# Shaping a nanobody against a pectinesterase inhibitor domain

The binder covers a helical surface on a pectinesterase inhibitor domain-containing protein from rosids. This surface mixes acidic and basic side chains with small nonpolar patches, and the binder, a 119-residue nanobody, meets it with its CDR loops.

Target sequence: MATTVLKNATDNLNYIEGLIKQTPDPQQERALADCAELYIPVVKYVLPQAIEALSRGHYGFAKYNIADVGKQADNCEKGFSGSSAKSPLTDRNKLVRNLSDIVVAIINVLVKG

Starting nanobody: QVQLVESGGGLVQAGGSLRLSCAASGSIDKRIIGGWYRQAPGKQRELVATIYSSGNTDYADSVKGRFTISRDNAKNTVYLQMNSLKPEDTAVYYCRHLLYLGGTLDLYWGQGTQVTVSS

Structure prediction before any mutation:
Amino acid sequence: MATTVLKNATDNLNYIEGLIKQTPDPQQERALADCAELYIPVVKYVLPQAIEALSRGHYGFAKYNIADVGKQADNCEKGFSGSSAKSPLTDRNKLVRNLSDIVVAIINVLVKG
Amino acid sequence: QVQLVESGGGLVQAGGSLRLSCAASGSIDKRIIGGWYRQAPGKQRELVATIYSSGNTDYADSVKGRFTISRDNAKNTVYLQMNSLKPEDTAVYYCRHLLYLGGTLDLYWGQGTQVTVSS
């Protein structure tokens, strides 16, 4: 499950990069650039570190980092609220958030069981 | 590889001014975000100012009206003009950029420059 979060976050970052290259609108570029700034550490450091922590049984550290991924997906989406155009990332951000929440719930079950 | 090098830090009296520079040490394809962060002793690192490729800027509330972020694209340099400095502005200042380099979008950090504001 945590590797599925990483795959979807990576797909979102690639999609964001493509949109940045093609958008003529400065307001949309700003919002997309902010999202890239949020997703890059998620893909490069946060999720790989959480996946490593899960493999070692460090469930508290893994849970904290995966919950942070969901928060960054929400923050990316919020950056479009001042734009005249609808967010191009809504469904993608929701998926990352939902998958992150599922993984956190699974970790909570593992710790209690 | 690109390195970001900060300069312009130092000791200054309250009410004084400093100009920080952040130069990229290599060729970059495009700077998407230029930004400054600061970290005071025992505090979390905080965002100070951002400049986007469009030219739009954002500032932390604590520095609005006193600090100005700007850029010189020909020199691959981002600046932070800090006026009306207060002891609370004492921190290590880091630049952070979102850059295209070799077709890849990534984040880069500088090593930091100390700013000390004495009363």

Numbering runs sequentially along each chain and follows no antibody scheme. All structures here come from a model, and the effects on binding are computed from them rather than measured.

At the start, the nanobody's CDR1 lies against the target's Glu29, Ala33 and Glu37, and CDR2 against Pro26, Glu29, Arg30 and Asp34. CDR3 spans the target from Glu17 and Lys21 across to Glu37, Ile40 and Lys44. Each step mutates the best design so far, called the baseline, and is compared with it.

## Step 1: Ser54 to Gly and Asn56 to Gly

Both mutations are in CDR2. Ser54 rests against the target's Pro26, which Asn56 only grazes.

The pair comes out ahead in the prediction and becomes the baseline. Gly54 has no lasting contact, and Gly56 just brushes the target's Arg30, so new contacts do not explain the gain. Glycine may let the loop turn more comfortably, but neither mutation can be credited separately.

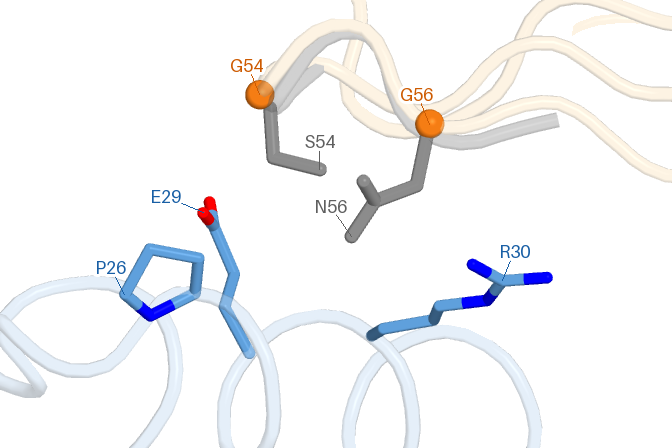
Ser54 to Gly and Asn56 to Gly near the target's Pro26, Glu29 and Arg30, with old side chains in gray, new ones in orange and target residues in blue. Each close-up shows one of several predicted models, with close polar atoms joined by dashes; a bond that most other predictions lack is treated as absent in the text.

## Step 2: Lys30 to Arg

The nanobody's Lys30, in CDR1, forms a salt bridge with the target's Glu29.

Predicted binding is about the same, so Lys30 stays. Arginine makes the same bridge, and nearby Ile32 now touches the target's Ile20. Either positive side chain seems to serve.

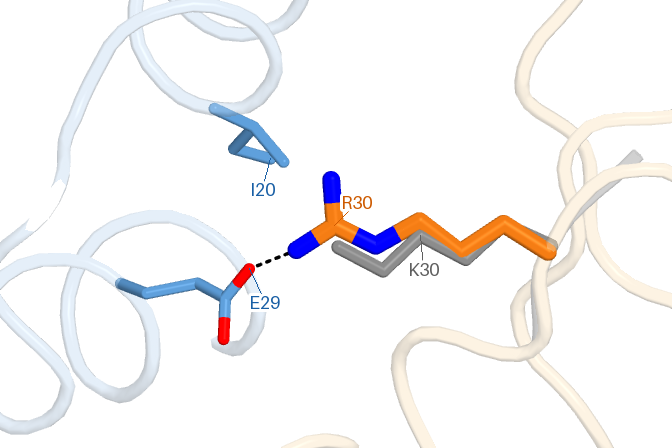
The nanobody's Lys30 to Arg, with the target's Ile20 and Glu29.

## Step 3: Ile33 to Arg

Ile33, in CDR1, lies against the target's Ala33 and Glu37.

This mutation is predicted to weaken binding and is set aside. The arginine keeps that packing, forms salt bridges with the target's Asp34 and Glu37, and hydrogen-bonds to the backbone of the target's Arg30. Meanwhile, the nanobody's Tyr52 loses its hydrogen bond and packing with Asp34. Arginine may be displacing a neighbor while paying to shed water from its charge. More contacts need not mean a better design.

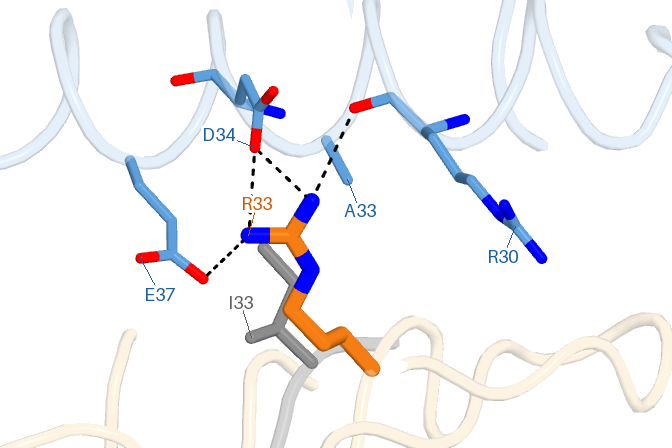
Ile33 to Arg, with the target's Arg30, Ala33, Asp34 and Glu37.

## Step 4: Ile33 to Arg and Tyr100 to Phe

Ile33 again starts against the target's Ala33 and Glu37. Tyr100, in CDR3, leans on the target's Lys21 and hydrogen-bonds to the backbone of Glu17.

By the model, this variant is more likely to bind, and both mutations enter the baseline. Arg33 makes the same polar contacts as in step 3, and Tyr52 again loses Asp34. Phe100 gives up the hydrogen bond but lies across the target's Glu17, Ile20 and Lys21, while the backbone of the nanobody's Gly103 gains a hydrogen bond to Lys21.

Only position 100 differs from step 3, so phenylalanine accounts for the improvement over that variant. Without a hydroxyl, the ring probably settles better onto Ile20 and the hydrocarbon stems of its charged neighbors. Whether Arg33 helps in this pairing is not isolated.

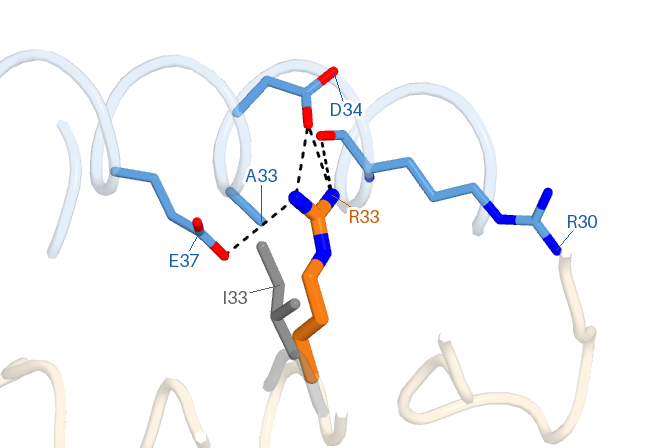
Ile33 to Arg, one mutation of the pair, with the target's Arg30, Ala33, Asp34 and Glu37.

## Step 5: Arg31 to Ile

Arg31 belongs to CDR1 and has no stable contact with the target.

The change is predicted to strengthen binding, and Ile31 is carried forward. It has no stable contact either, but its surroundings adjust. Tyr52 regains its hydrogen bond to the target's Asp34 and touches Ala33, while the nanobody's Arg33 loses its bond to the target backbone and packs against Glu37. Any benefit is presumably indirect, perhaps through loop shape.

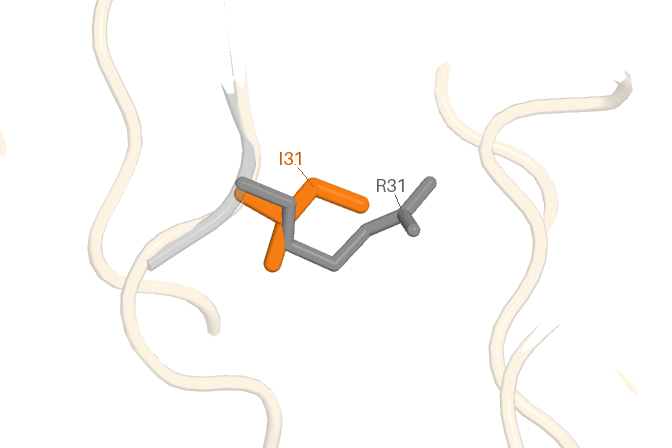
Arg31 to Ile, with no target residue close enough to be drawn.

## Step 6: Phe100 to His

Phe100 covers the target's Glu17, Ile20 and Lys21.

Histidine comes out far behind in the prediction, and Phe100 remains. His100 touches and hydrogen-bonds to Glu17 but leaves Ile20 and Lys21. The nanobody also loses the backbone hydrogen bonds from Gly103 to Lys21 and from Leu105 to Glu17, along with Tyr52's bond to Asp34. A polar ring seems poorly suited to this patch and may unsettle the surrounding loop.

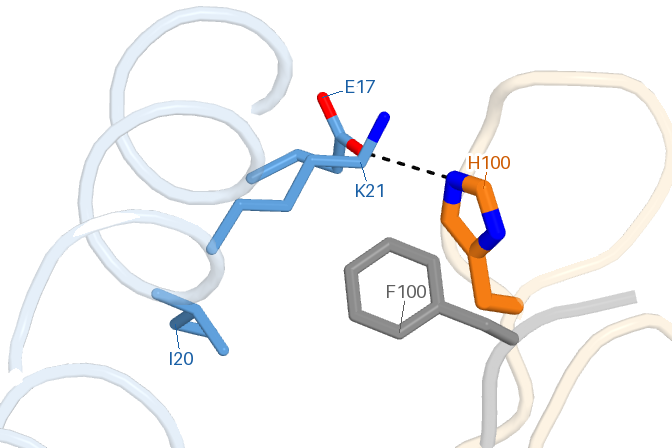
Phe100 to His, with the target's Glu17, Ile20 and Lys21.

## Step 7: Tyr52 to Asp

Tyr52, in CDR2, rests on the target's Arg30 and Ala33 and hydrogen-bonds to Asp34.

The model rates the aspartate variant more likely to bind, making it the new baseline. Asp52 forms a salt bridge with the target's Arg30. The nanobody's Arg33 recovers its bond to that residue's backbone and shifts its packing from Glu37 to Ala33. The short acid plausibly both matches the target's positive charge and leaves Arg33 more room.

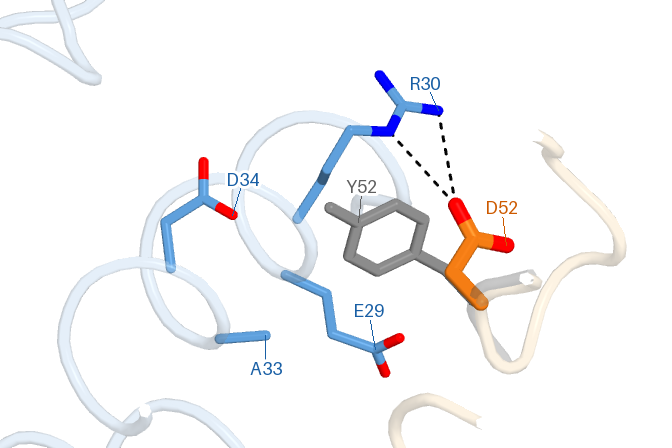
Tyr52 to Asp, with the target's Glu29, Arg30, Ala33 and Asp34.

## Step 8: Leu105 to Ile

Leu105, in CDR3, lies against the target's Glu17 and hydrogen-bonds to it through its own backbone.

Isoleucine falls behind in the prediction and is not kept. It preserves those interactions and also reaches the target's Ile20, so the contacts do not explain the loss. Branching next to the backbone may suit this loop less well.

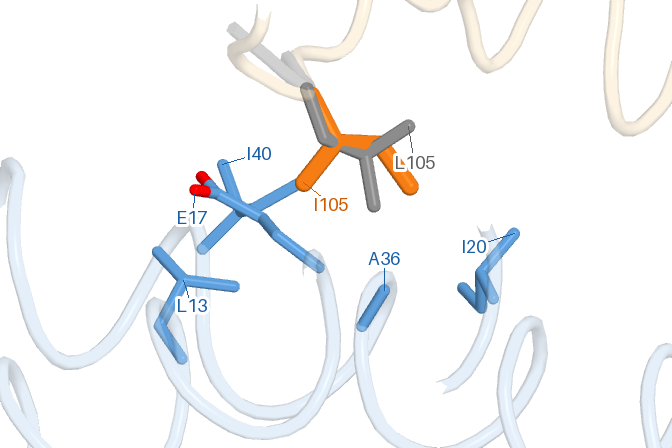
Leu105 to Ile, with the target's Leu13, Glu17, Ile20, Ala36 and Ile40.

## Step 9: Arg33 to Phe and Arg96 to Gly

Arg33 bridges to the target's Asp34 and Glu37, touches Ala33 and bonds to the backbone of the target's Arg30. Arg96, at the base of CDR3, also pairs with Glu37.

This variant is far less likely to bind, by the model, and is dropped. It cannot be placed reliably on the target, so its contacts are unknown. Stripping both positive charges from the acidic patch is a likely cause, though their shares cannot be separated.

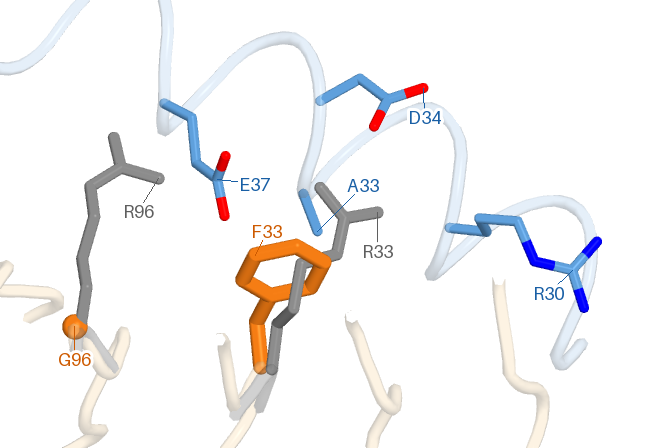
Arg33 to Phe and Arg96 to Gly, laid onto the baseline's pose beside the target's Arg30, Ala33, Asp34 and Glu37.

## Step 10: Thr104 to Asp

Thr104, in CDR3, only skims the target's Glu17.

The prediction is essentially unchanged, and the baseline stands. Asp104 puts a negative charge near Glu17, which would ordinarily repel it. Water may screen the charges at this edge of the interface.

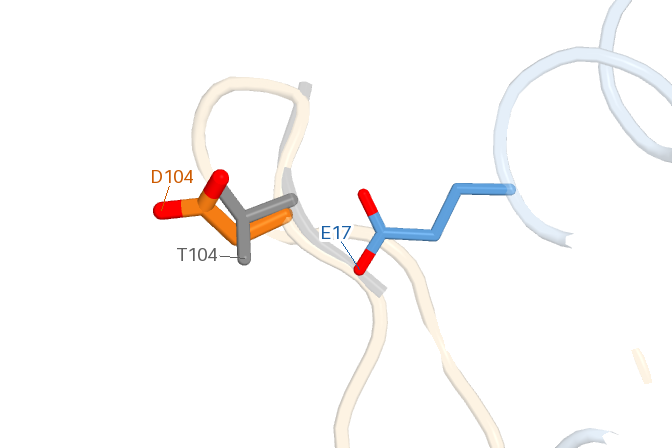
Thr104 to Asp, with the target's Glu17.

## Step 11: Arg33 to Gly and Thr104 to Val

Arg33 engages the target's Arg30, Ala33, Asp34 and Glu37, whereas Thr104 has just a glancing contact with Glu17.

Together the mutations are predicted to weaken binding greatly, and neither is kept. Gly33 makes no lasting contact, Val104 still only grazes Glu17, and the nanobody shifts on the target. Since position 104 tolerates aspartate, losing Arg33 is the likelier cause, though it is not tested alone.

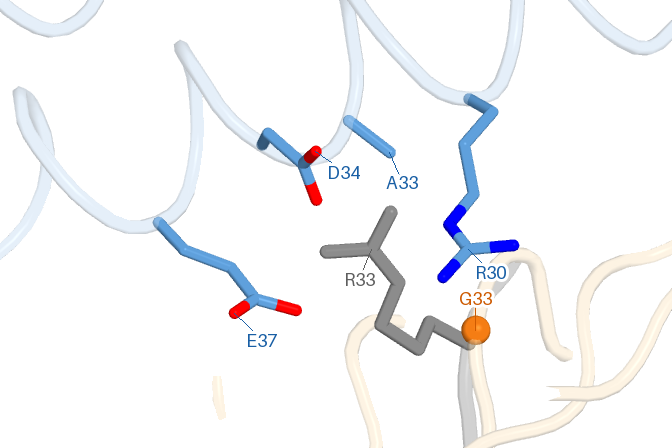
Arg33 to Gly, one mutation of the pair, with the target's Arg30, Ala33, Asp34 and Glu37.

## Step 12: Ile32 to Leu and Arg96 to Leu

Ile32, in CDR1, sits against the target's Ile20 and Glu29. Arg96 supplies a salt bridge to Glu37.

The pair comes out behind in the prediction, leaving the baseline as it is. Leu32 keeps the same partners, while Leu96 has no stable hold on the target. The missing salt bridge is the simpler explanation, but the new shape at position 32 could contribute.

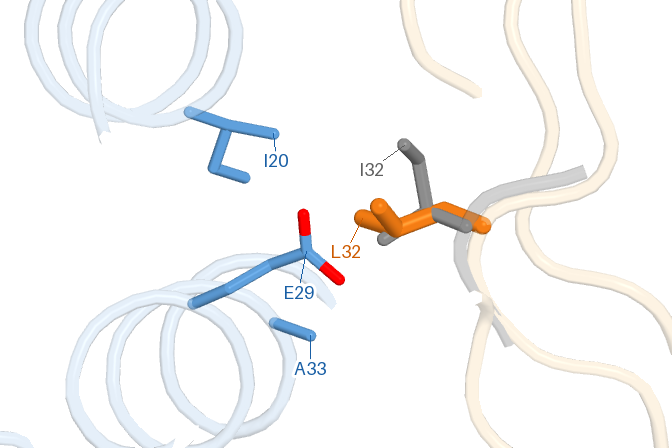
Ile32 to Leu, one mutation of the pair, with the target's Ile20, Glu29 and Ala33.

## Step 13: Thr104 to Leu and Leu105 to Met

Both residues face the target's Glu17, Thr104 loosely and Leu105 through packing and a backbone hydrogen bond.

The variant is about level with the baseline in the prediction and is not adopted. Leu104 stays peripheral. Met105 retains the Glu17 interactions and extends to the target's Ile20 and Ala36, with no evident net benefit. Like leucine, methionine is unbranched next to the backbone, which fits the suggestion from step 8.

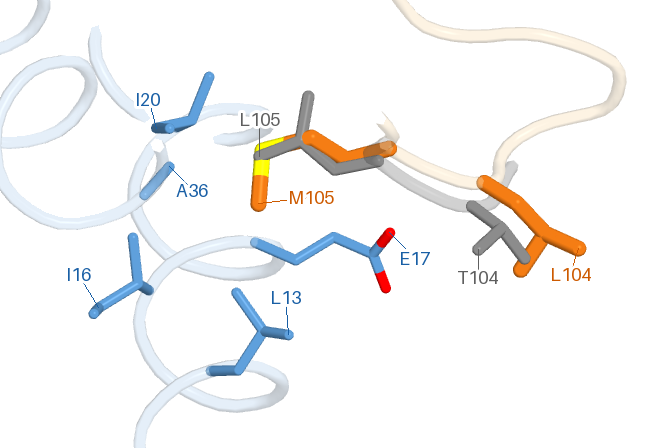
Thr104 to Leu and Leu105 to Met, with the target's Leu13, Ile16, Glu17, Ile20 and Ala36.

## Step 14: Leu98 to Val

Leu98, in CDR3, nestles against the target's Ala33 and Ala36.

Valine makes the nanobody less likely to bind, by the model, so Leu98 stays. Val98 leaves both alanines and touches Glu37 instead. Alanines offer a low, nonpolar stretch of helix, and valine is probably too short to reach it.

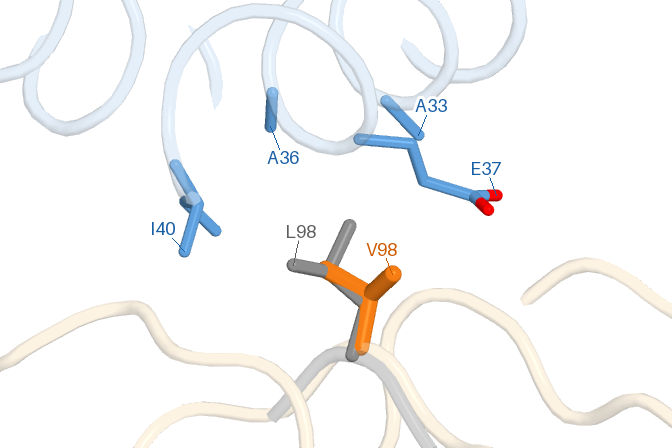
Leu98 to Val, with the target's Ala33, Ala36, Glu37 and Ile40.

## Step 15: Phe100 to Ile

The Phe100 ring lies over the target's Glu17, Ile20 and Lys21.

Predicted binding hardly moves, and phenylalanine is retained. Ile100 touches only Lys21, while the nanobody's Lys30 regains a salt bridge with the target's Glu29 that the baseline lacks. Set beside tyrosine and histidine, this suggests that being nonpolar matters more here than being aromatic or covering the whole patch.

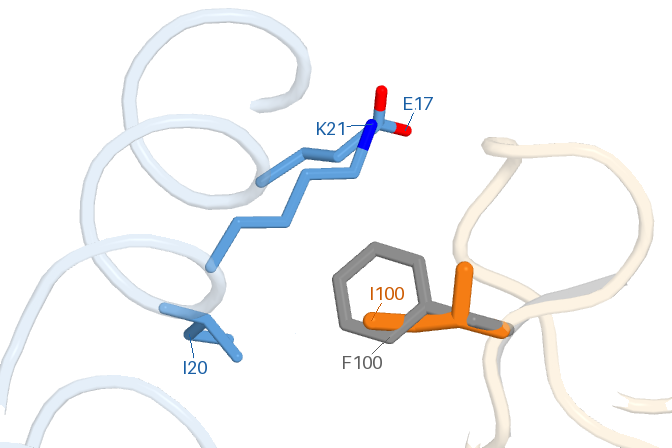
Phe100 to Ile, with the target's Glu17, Ile20 and Lys21.

## Step 16: Arg96 to Thr and Phe100 to Tyr

Arg96 pairs with the target's Glu37, and Phe100 rests on Glu17, Ile20 and Lys21.

This combination is predicted to weaken binding and is not carried forward. Thr96 makes no lasting contact. Tyr100 keeps the ring's packing and adds a hydrogen bond to the backbone of Glu17. The lost salt bridge may be responsible, but tyrosine also trails phenylalanine in steps 3 and 4, so both mutations may count.

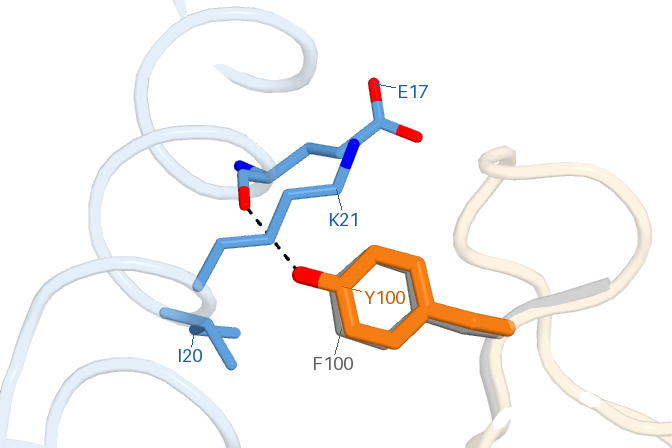
Phe100 to Tyr, one mutation of the pair, with the target's Glu17, Ile20 and Lys21.

## The resulting design

The best design is the baseline from step 7, carrying Ile31, Arg33, Asp52, Gly54, Gly56 and Phe100. It comes out far ahead of the starting nanobody in the prediction, and its interface is modelled with confidence.

Final nanobody: QVQLVESGGGLVQAGGSLRLSCAASGSIDKIIRGGWYRQAPGKQRELVATIDSGGGTDYADSVKGRFTISRDNAKNTVYLQMNSLKPEDTAVYYCRHLLFLGGTLDLYWGQGTQVTVSS

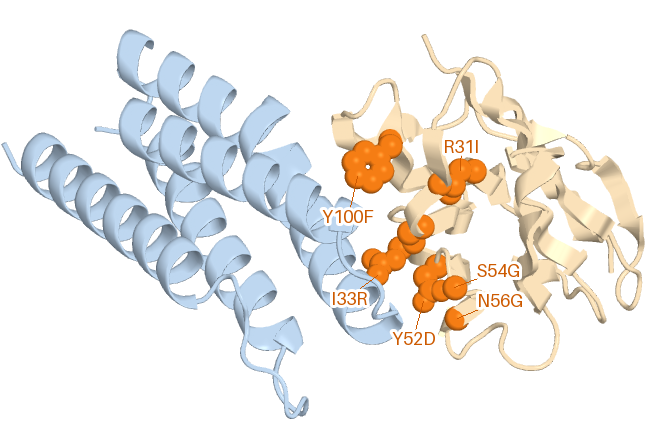
The final complex, with the target in pale blue, the nanobody in pale orange and side chains that differ from the start as orange spheres.

## What this target wants from a binder

The predictions favor matched charges at the center of the site. The binder's Arg33 and Arg96 meet the target's acidic Asp34 and Glu37 patch, and Asp52 pairs with the target's Arg30. Every variant that removes either arginine falls behind, although each carries a second mutation. Arg33 also depends on context, since it is unfavorable when first introduced alone.

Beside these charges, the predictions favor nonpolar side chains: leucine at binder position 98 to reach the target's Ala33 and Ala36, and phenylalanine or isoleucine at 100 by Lys21. The best design also sets Ile32 against the target's Ile20, Ser53 by Glu29, Asp106 by Lys44 and Leu107 against Ile40, with backbone hydrogen bonds from Gly103 and Leu105. None of these contacts is tested in isolation.

Away from the main contacts, the model prefers Ile31 and the glycine pair in CDR2, and position 104 appears tolerant. It disfavors histidine at 100, valine at 98 and isoleucine at 105, and gives no reason to add contacts merely for their own sake.